User: My target is a winged helix-turn-helix transcriptional regulator from Micrococcales.

Its sequence is: MPLSAARSSTGGATTASLELPTATLTHTAAVARLGYALSDHTRTRILLALREAPACPSDLAGALGVSRQVMSNQLSCLRGCGLVESVREGRRTWYRLADDSLAPALDQLLTLTLAVDPNCCGPECTCS

The starting minibinder is: GSSPFPREFKKDFRKNIERRERLAKDPKIAEALRRLLEKLDRATTDEEYSAVYLAYLKVIALQ

Here is the predicted structure of the unmutated complex.
Amino acid sequence: MPLSAARSSTGGATTASLELPTATLTHTAAVARLGYALSDHTRTRILLALREAPACPSDLAGALGVSRQVMSNQLSCLRGCGLVESVREGRRTWYRLADDSLAPALDQLLTLTLAVDPNCCGPECTCS
Amino acid sequence: GSSPFPREFKKDFRKNIERRERLAKDPKIAEALRRLLEKLDRATTDEEYSAVYLAYLKVIALQ
Repeated sequence: MPLSAARSSTGGATTASLELPTATLTHTAAVARLGYALSDHTRTRILLALREAPACPSDLAGALGVSRQVMSNQLSCLRGCGLVESVREGRRTWYRLADDSLAPALDQLLTLTLAVDPNCCGPECTCS
Repeated sequence: GSSPFPREFKKDFRKNIERRERLAKDPKIAEALRRLLEKLDRATTDEEYSAVYLAYLKVIALQ
């Protein structure tokens, strides 16, 4: 006979979201955050996959060929940068792009063709 | 009324597949996308949704 009032596997705790300060002083900070996210190949592939439709981390990890731990870390980074958001539904957590403008912006970036100096602007930039 | 996120996600996903199907120049890609739309419309579980999503990513990666 269970007497348990096991807390709390109930997820419905009404934790008020703490308000994070948002800095919209200039749009430079938002663009720089997107640039930081896009500097990593895996994060870029995650954003491009989520541009198509919301997805669960396990599907993203499988599609991109990375471990669940790597995917969890990358999604946490993208969420902290304000680029993705998550929602729990049923047994799964789903991710989507956090802003409706992000998908069209990524569309425009995909039209770029860059001629790069292989000795510059790589993972460890040594320019000047 | 409120829709669960998965139903709303399915609606948005459907719109994106439809757009790509209309714009596809390769008839084989258009047919693959059309079949995925039919599978998505029948999907009622997370697993079925995921299967369509994974197949879709493979189709569009062929561009």

What is the site like?

Advisor: It spans target helices bearing A49, R51, E52, D59 and A63, a loop from A53 to A55, and strands bearing V87, E89, R92 and W94. The binder faces it mainly with helices 1 and 3. All structures and binding effects here come from a computational model's assessment of the interface, not from measurement.

User: What happens with the binder edits F5→L + R20→K + I60→V?

Advisor: Loop residue F5 grazes target E89, while R20 forms a salt bridge with target E52 and I60 rests against that same glutamate. The trial is predicted to weaken binding, so the starting design remains the current lead. No reliable pose emerges, leaving the cause open.

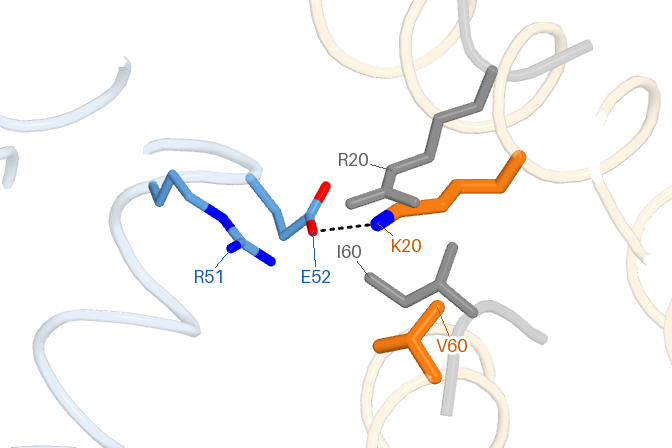
R20→K and I60→V near target R51 and E52, with old side chains gray, new ones orange and target residues blue. The close-ups each come from a single predicted structure, whose polar contacts are dashed; some don't hold up in repeat predictions, and the text doesn't count them.

User: And F13→M + Y49→R + L57→F?

Advisor: F13 touches target A53, and L57 target A49. Y49 hydrogen-bonds to the target's P54 backbone and lies against its W94. Predicted binding is far weaker, and the binder cannot be placed with confidence. Losing two aromatic contacts may contribute.

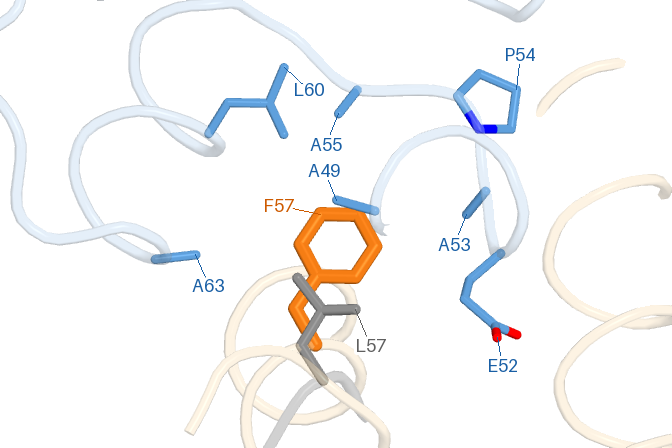
L57→F near target A49, E52 and A63.

User: What about D46→P alone?

Advisor: D46, in helix 3, leans on target R92. The edit is strongly favored by the calculation and becomes the current lead. Proline touches both R92 and W94 of the target, and binder E47 gains a salt bridge to R92. Its nonpolar ring probably suits the tryptophan, and proline is often tolerated near a helix's start.

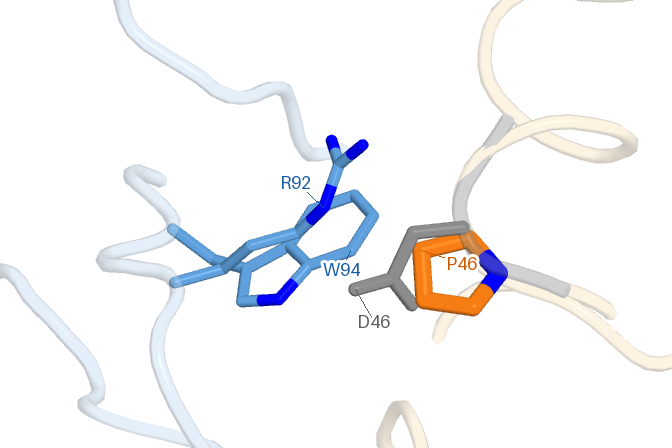
D46→P beside target R92 and W94.

User: How does F9→W + N16→K + R20→K fare?

Advisor: All are in helix 1. F9 contacts target P54 and W94, N16 hydrogen-bonds to the target backbone at R51 and E52, and R20 pairs with E52. The variant underperforms badly in silico. W9 adds target V87, but the E52 salt bridge disappears, as does binder Y49's hydrogen bond. Both lysines sit near target R51, suggesting uncompensated repulsion.

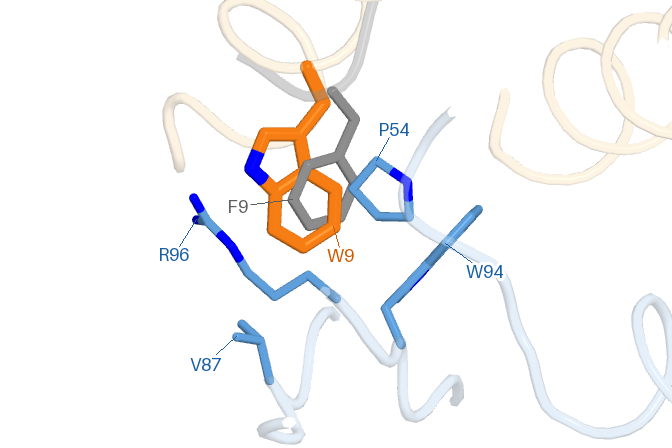
F9→W among target P54, V87, W94 and R96.

User: What does E47→D do?

Advisor: E47 makes the salt bridge to target R92. Predicted binding is essentially unchanged, and E47 stays. Aspartate keeps the bridge, so charge seems to matter more than length here.

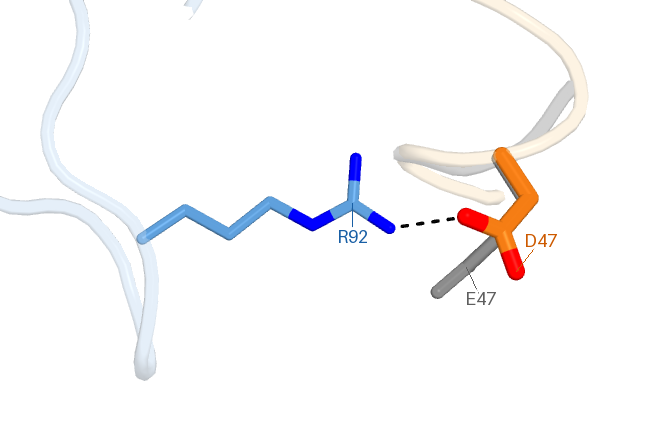
E47→D beside target R92.

User: And P4→E + R20→N + Y53→F?

Advisor: P4 skims target E89, and R20 pairs with target E52. Y53 nestles among target A53, A55 and L60, hydrogen-bonding to the A49 backbone. The calculation finds little difference, so the current lead stands. The salt bridge and hydrogen bond go, but F53 keeps the packing and adds target D59, while binder L57 meets target A49. Gains may offset losses.

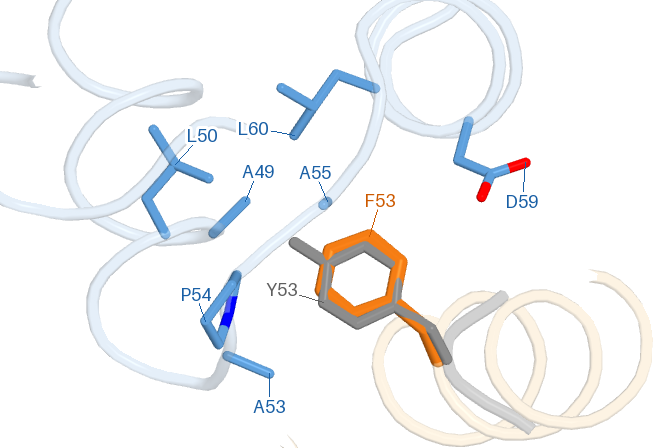
Y53→F among target A49, A53, A55, D59 and L60.

User: What comes of S50→N + Y56→H + L57→F?

Advisor: Along helix 3, S50 hydrogen-bonds to target D59 and Y56 to target E52, while L57 makes only glancing contact. This trial is far inferior by the score. Both hydrogen bonds vanish, F57 meets target A55, D59 and A63, and the binder shifts, separating its P46 and E47 from target R92. Lost bonds or added bulk could be responsible.

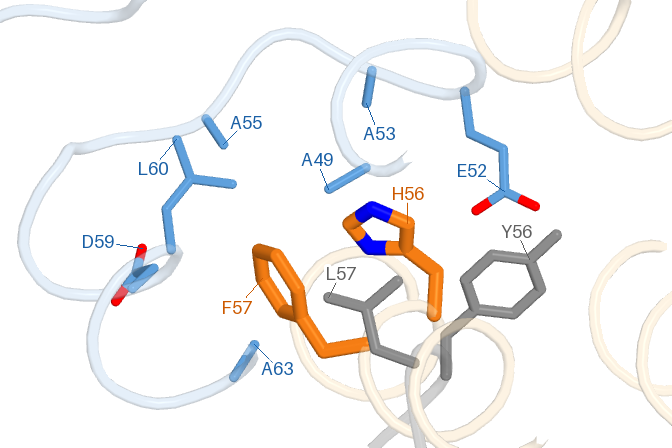
L57→F and Y56→H near target E52, A55, D59 and A63.

User: How about P6→R + P46→L + L54→K?

Advisor: P6 contacts target E89, P46 target R92 and W94, and L54 target D59 and A63. The combination is disfavored by the calculation. K54 gains a salt bridge with target D59, but L46 keeps only W94 and binder E47 loses its bridge. The new pairing apparently cannot make up for releasing target R92.

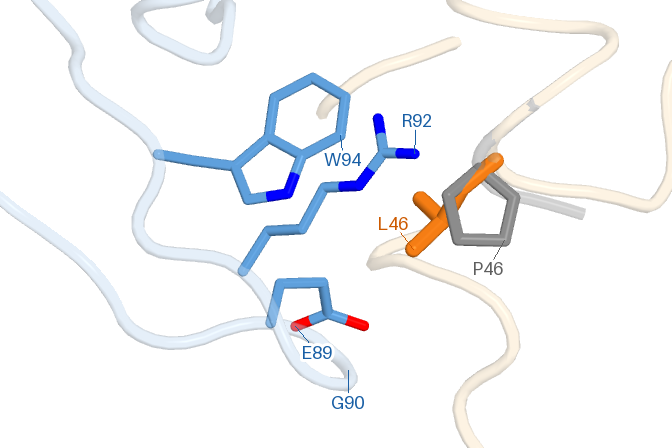
P46→L near target E89, G90, R92 and W94.

User: And F9→D + I60→E + L62→W?

Advisor: F9 lies on target P54 and W94, I60 on target E52, and L62 on target L48 and A49. Predicted binding is much weaker, with no dependable pose. Plausibly, D9 suits the nonpolar patch poorly and E60 repels target E52.

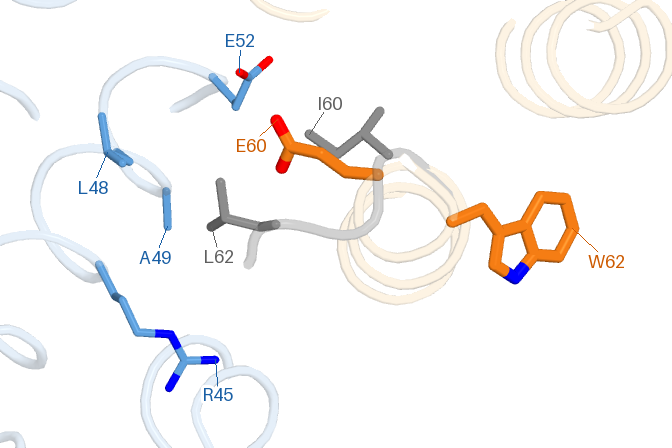
L62→W and I60→E, overlaid on the earlier pose, near target R45, L48, A49 and E52.

User: What happens with N16→R + S50→G + Y53→F?

Advisor: Each old residue hydrogen-bonds to the target: N16 to the R51 and E52 backbone, S50 to D59, and Y53 to the A49 backbone. The trial is predicted to strengthen binding, and all three edits carry forward. R16 forms salt bridges with target E52 and D107 despite nearby R51. G50 hardly reaches the target, while F53 stays well packed. The bridges may outweigh the lost hydrogen bonds, though no edit is isolated.

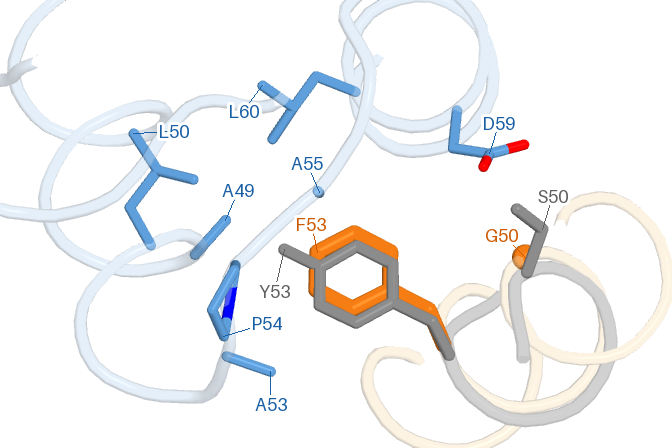
Y53→F and S50→G near target A49, A53, A55, D59 and L60.

User: What about R20→W + P46→L + I60→R?

Advisor: R20 and I60 both engage target E52, and P46 covers target R92 and W94. The calculation strongly disfavors this variant and settles on no trustworthy pose. Both trials containing L46 fare poorly, but accompanying edits obscure its role.

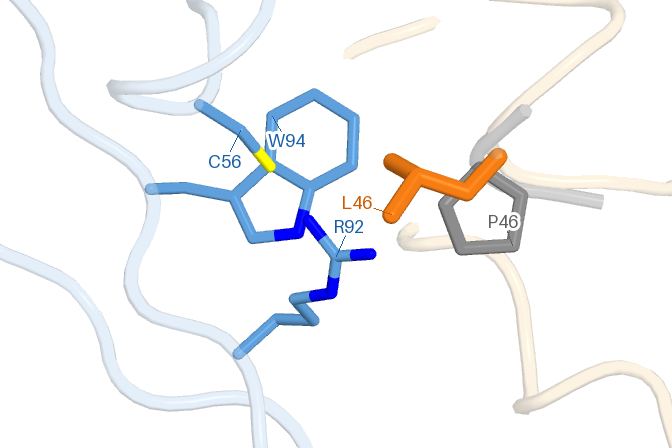
P46→L beside target C56, R92 and W94.

User: And L54→I + L57→F + I60→M?

Advisor: L54 touches target A63, while L57 and I60 touch target E52. The variant underperforms in silico. I54 and F57 reach more of the target, including G62 and A49 respectively, but M60 loses steady contact and binder F53 leaves target A49. The bulkier F57 may disturb its neighbors' fit.

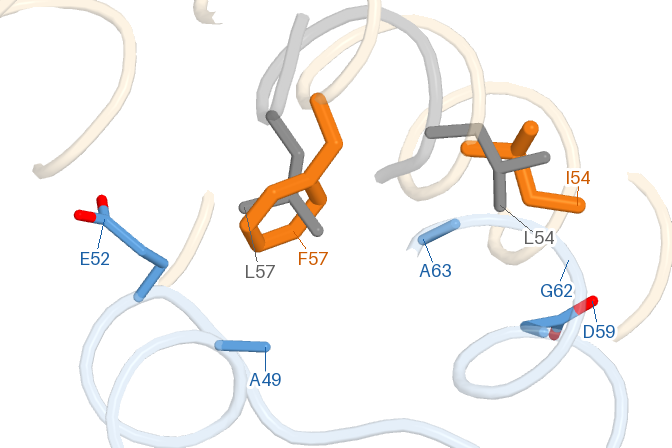
L57→F and L54→I near target A49, E52, D59, G62 and A63.

User: What does Y56→E do by itself?

Advisor: Y56 lies against target E52 and hydrogen-bonds to it. This single edit is predicted to weaken binding greatly. No reliable pose remains, but the likely cause is replacing a ring and hydrogen-bond donor with a negative charge facing another.

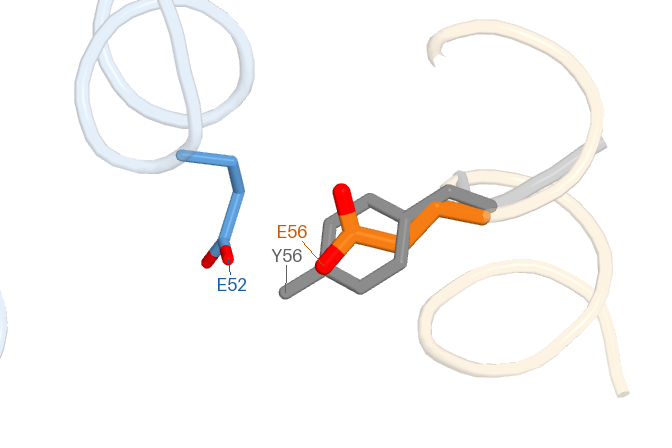
Y56→E, overlaid on the earlier pose, beside target E52.

User: How does P46→D + F53→Y + L54→F fare?

Advisor: P46 contacts target R92 and W94, F53 the target's alanine-rich patch, and L54 target A63. The result is inferior by the score. D46 forms a salt bridge with target R92 while binder E47 loses its own. Y53 gains backbone hydrogen bonds, and F54 touches target G62 and A63. These contacts do not readily explain the decline, though undoing the favorable proline edit probably contributes.

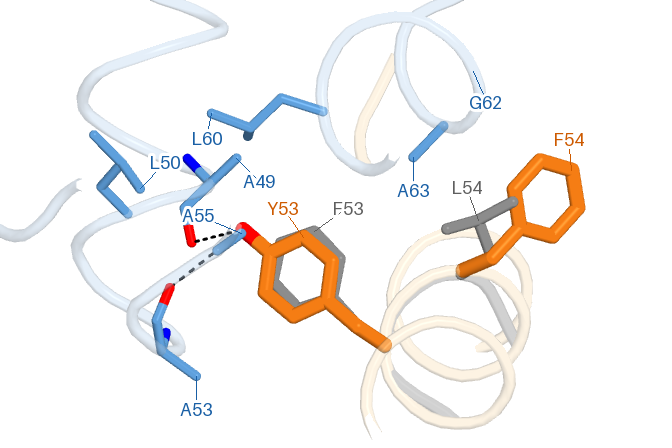
F53→Y and L54→F near target A49, A53, L60, G62 and A63.

User: And D12→Y + R20→N + L57→I?

Advisor: D12, in helix 1, has no stable target contact, while R20 and L57 both meet target E52. This variant outperforms the current lead in silico and replaces it. Y12 lies across target R51, E52 and A53, hydrogen-bonding to the R51 backbone. N20 hydrogen-bonds to target E52, and I57 fits against target A49 and A63. The added tyrosine surface plausibly helps, but the credit cannot be divided.

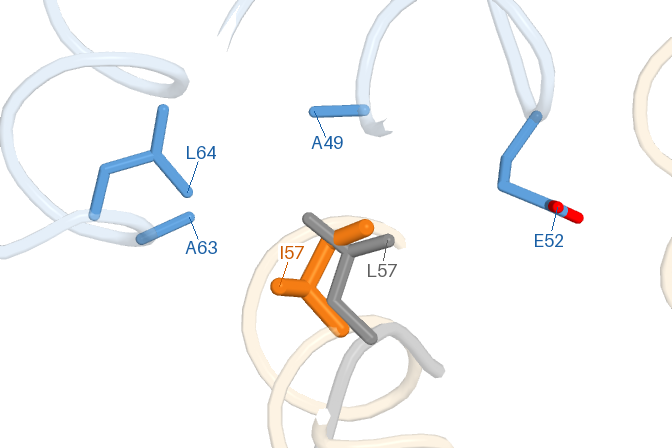
L57→I among target A49, E52, A63 and L64.

User: What comes of P6→L + F9→P + F13→L?

Advisor: P6 touches target E89, F9 target P54, V87 and W94, and F13 target A53. Predicted binding is far weaker. L6 reaches target W94 and L13 retains A53, but P9 keeps only P54, and binder Y12 and N20 lose contacts. Proline removes the aromatic surface and may also distort helix 1.

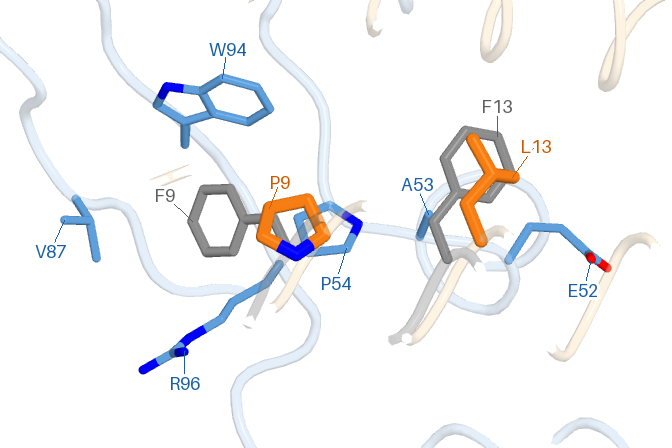
F9→P and F13→L near target A53, P54, V87 and W94.

User: How about P6→L + E18→R + L54→P?

Advisor: P6 meets target E89, E18 has no lasting contact, and L54 rests on target D59 and A63. The trial is disfavored by the calculation. Neither L6 nor R18 engages the target steadily, and P54 keeps only target A63. A proline in the middle of helix 3 probably strains it.

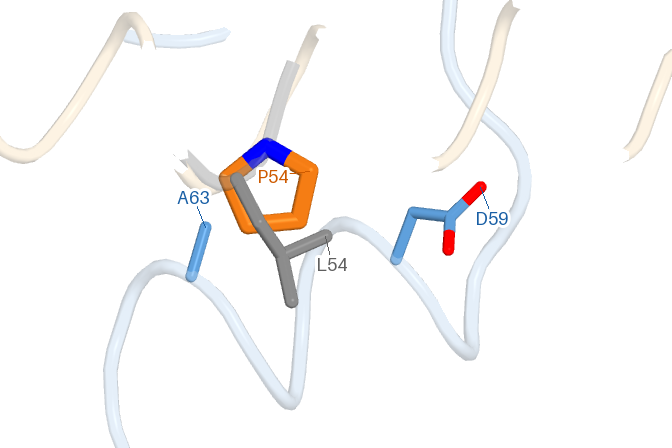
L54→P beside target D59 and A63.

User: And S3→E?

Advisor: S3 sits in the binder's opening loop, without a steady target partner. The edit is neutral in silico and is not kept. Glutamate finds no partner either, which likely explains the indifference.

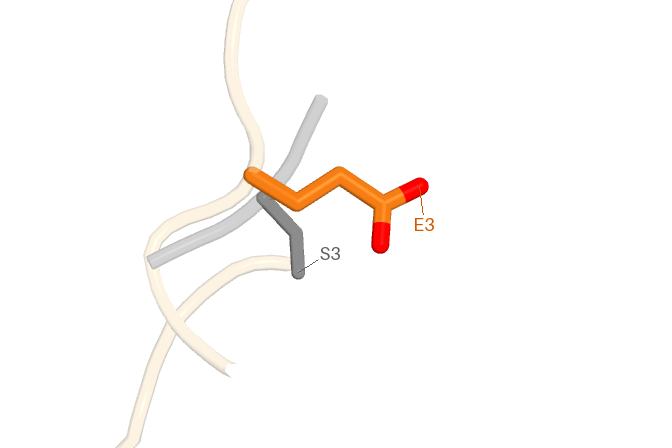
S3→E, with no target residue close enough to draw.

User: What happens with F9→P + R19→F + L54→E?

Advisor: F9 covers target P54, V87 and W94, R19 brushes target D107, and L54 contacts target D59 and A63. These edits are predicted to weaken binding sharply. P9 again retains only target P54, F19 has no stable contact, and E54 puts negative charge beside target D59. Lost packing and repulsion may combine.

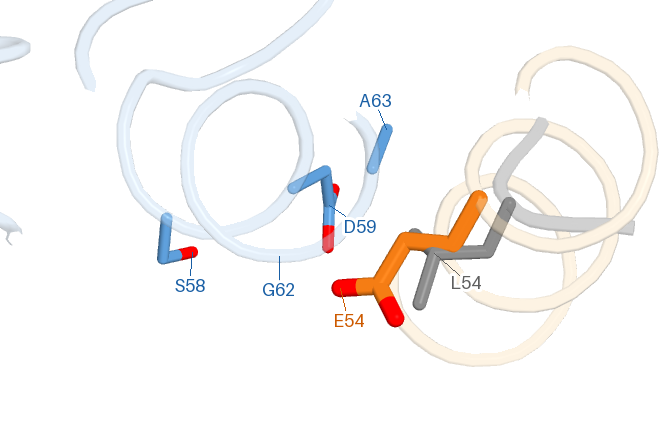
L54→E near target S58, D59, G62 and A63.

User: Which design is best overall?

Advisor: It carries D12→Y + N16→R + R20→N + D46→P + S50→G + Y53→F + L57→I. It is far superior to the start by the score, with a confidently predicted interface.

Its sequence is: GSSPFPREFKKYFRKRIERNERLAKDPKIAEALRRLLEKLDRATTPEEYGAVFLAYIKVIALQ

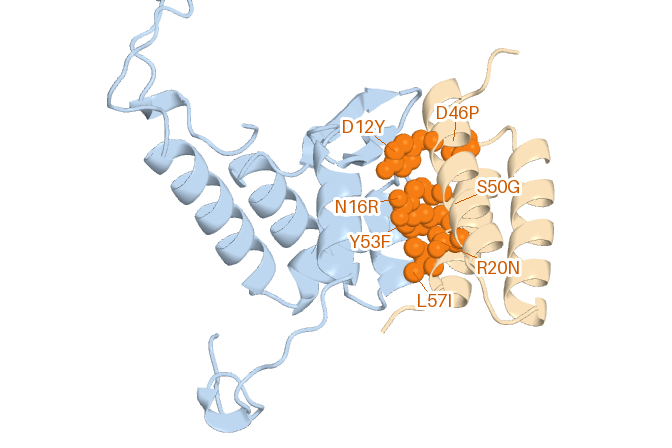
The final complex, with the target pale blue, the binder pale orange and side chains that differ from the start as orange spheres.

User: What does this target want from a binder?

Advisor: The predictions favor aromatic side chains over its nonpolar surface: binder F9 and Y49 on target P54 and W94, binder Y12 and F13 by target A53, and binder F53 against target A55 and L60. Aliphatic binder residues L54 and I57 cover target A63. Proline at binder position 46, against target R92 and W94, is the only gain traced to a single edit.

They also favor partners for the target's charges. Its E52 is surrounded by binder R16, N20, Y56 and I60, with R16 also reaching target D107. Either acidic residue at binder position 47 pairs with target R92.

The clearest thing to avoid is glutamate at binder position 56. Combined edits also argue, less directly, against acids at 9, 54 or 60, proline at 9 or 54, leucine at 46 and phenylalanine at 57.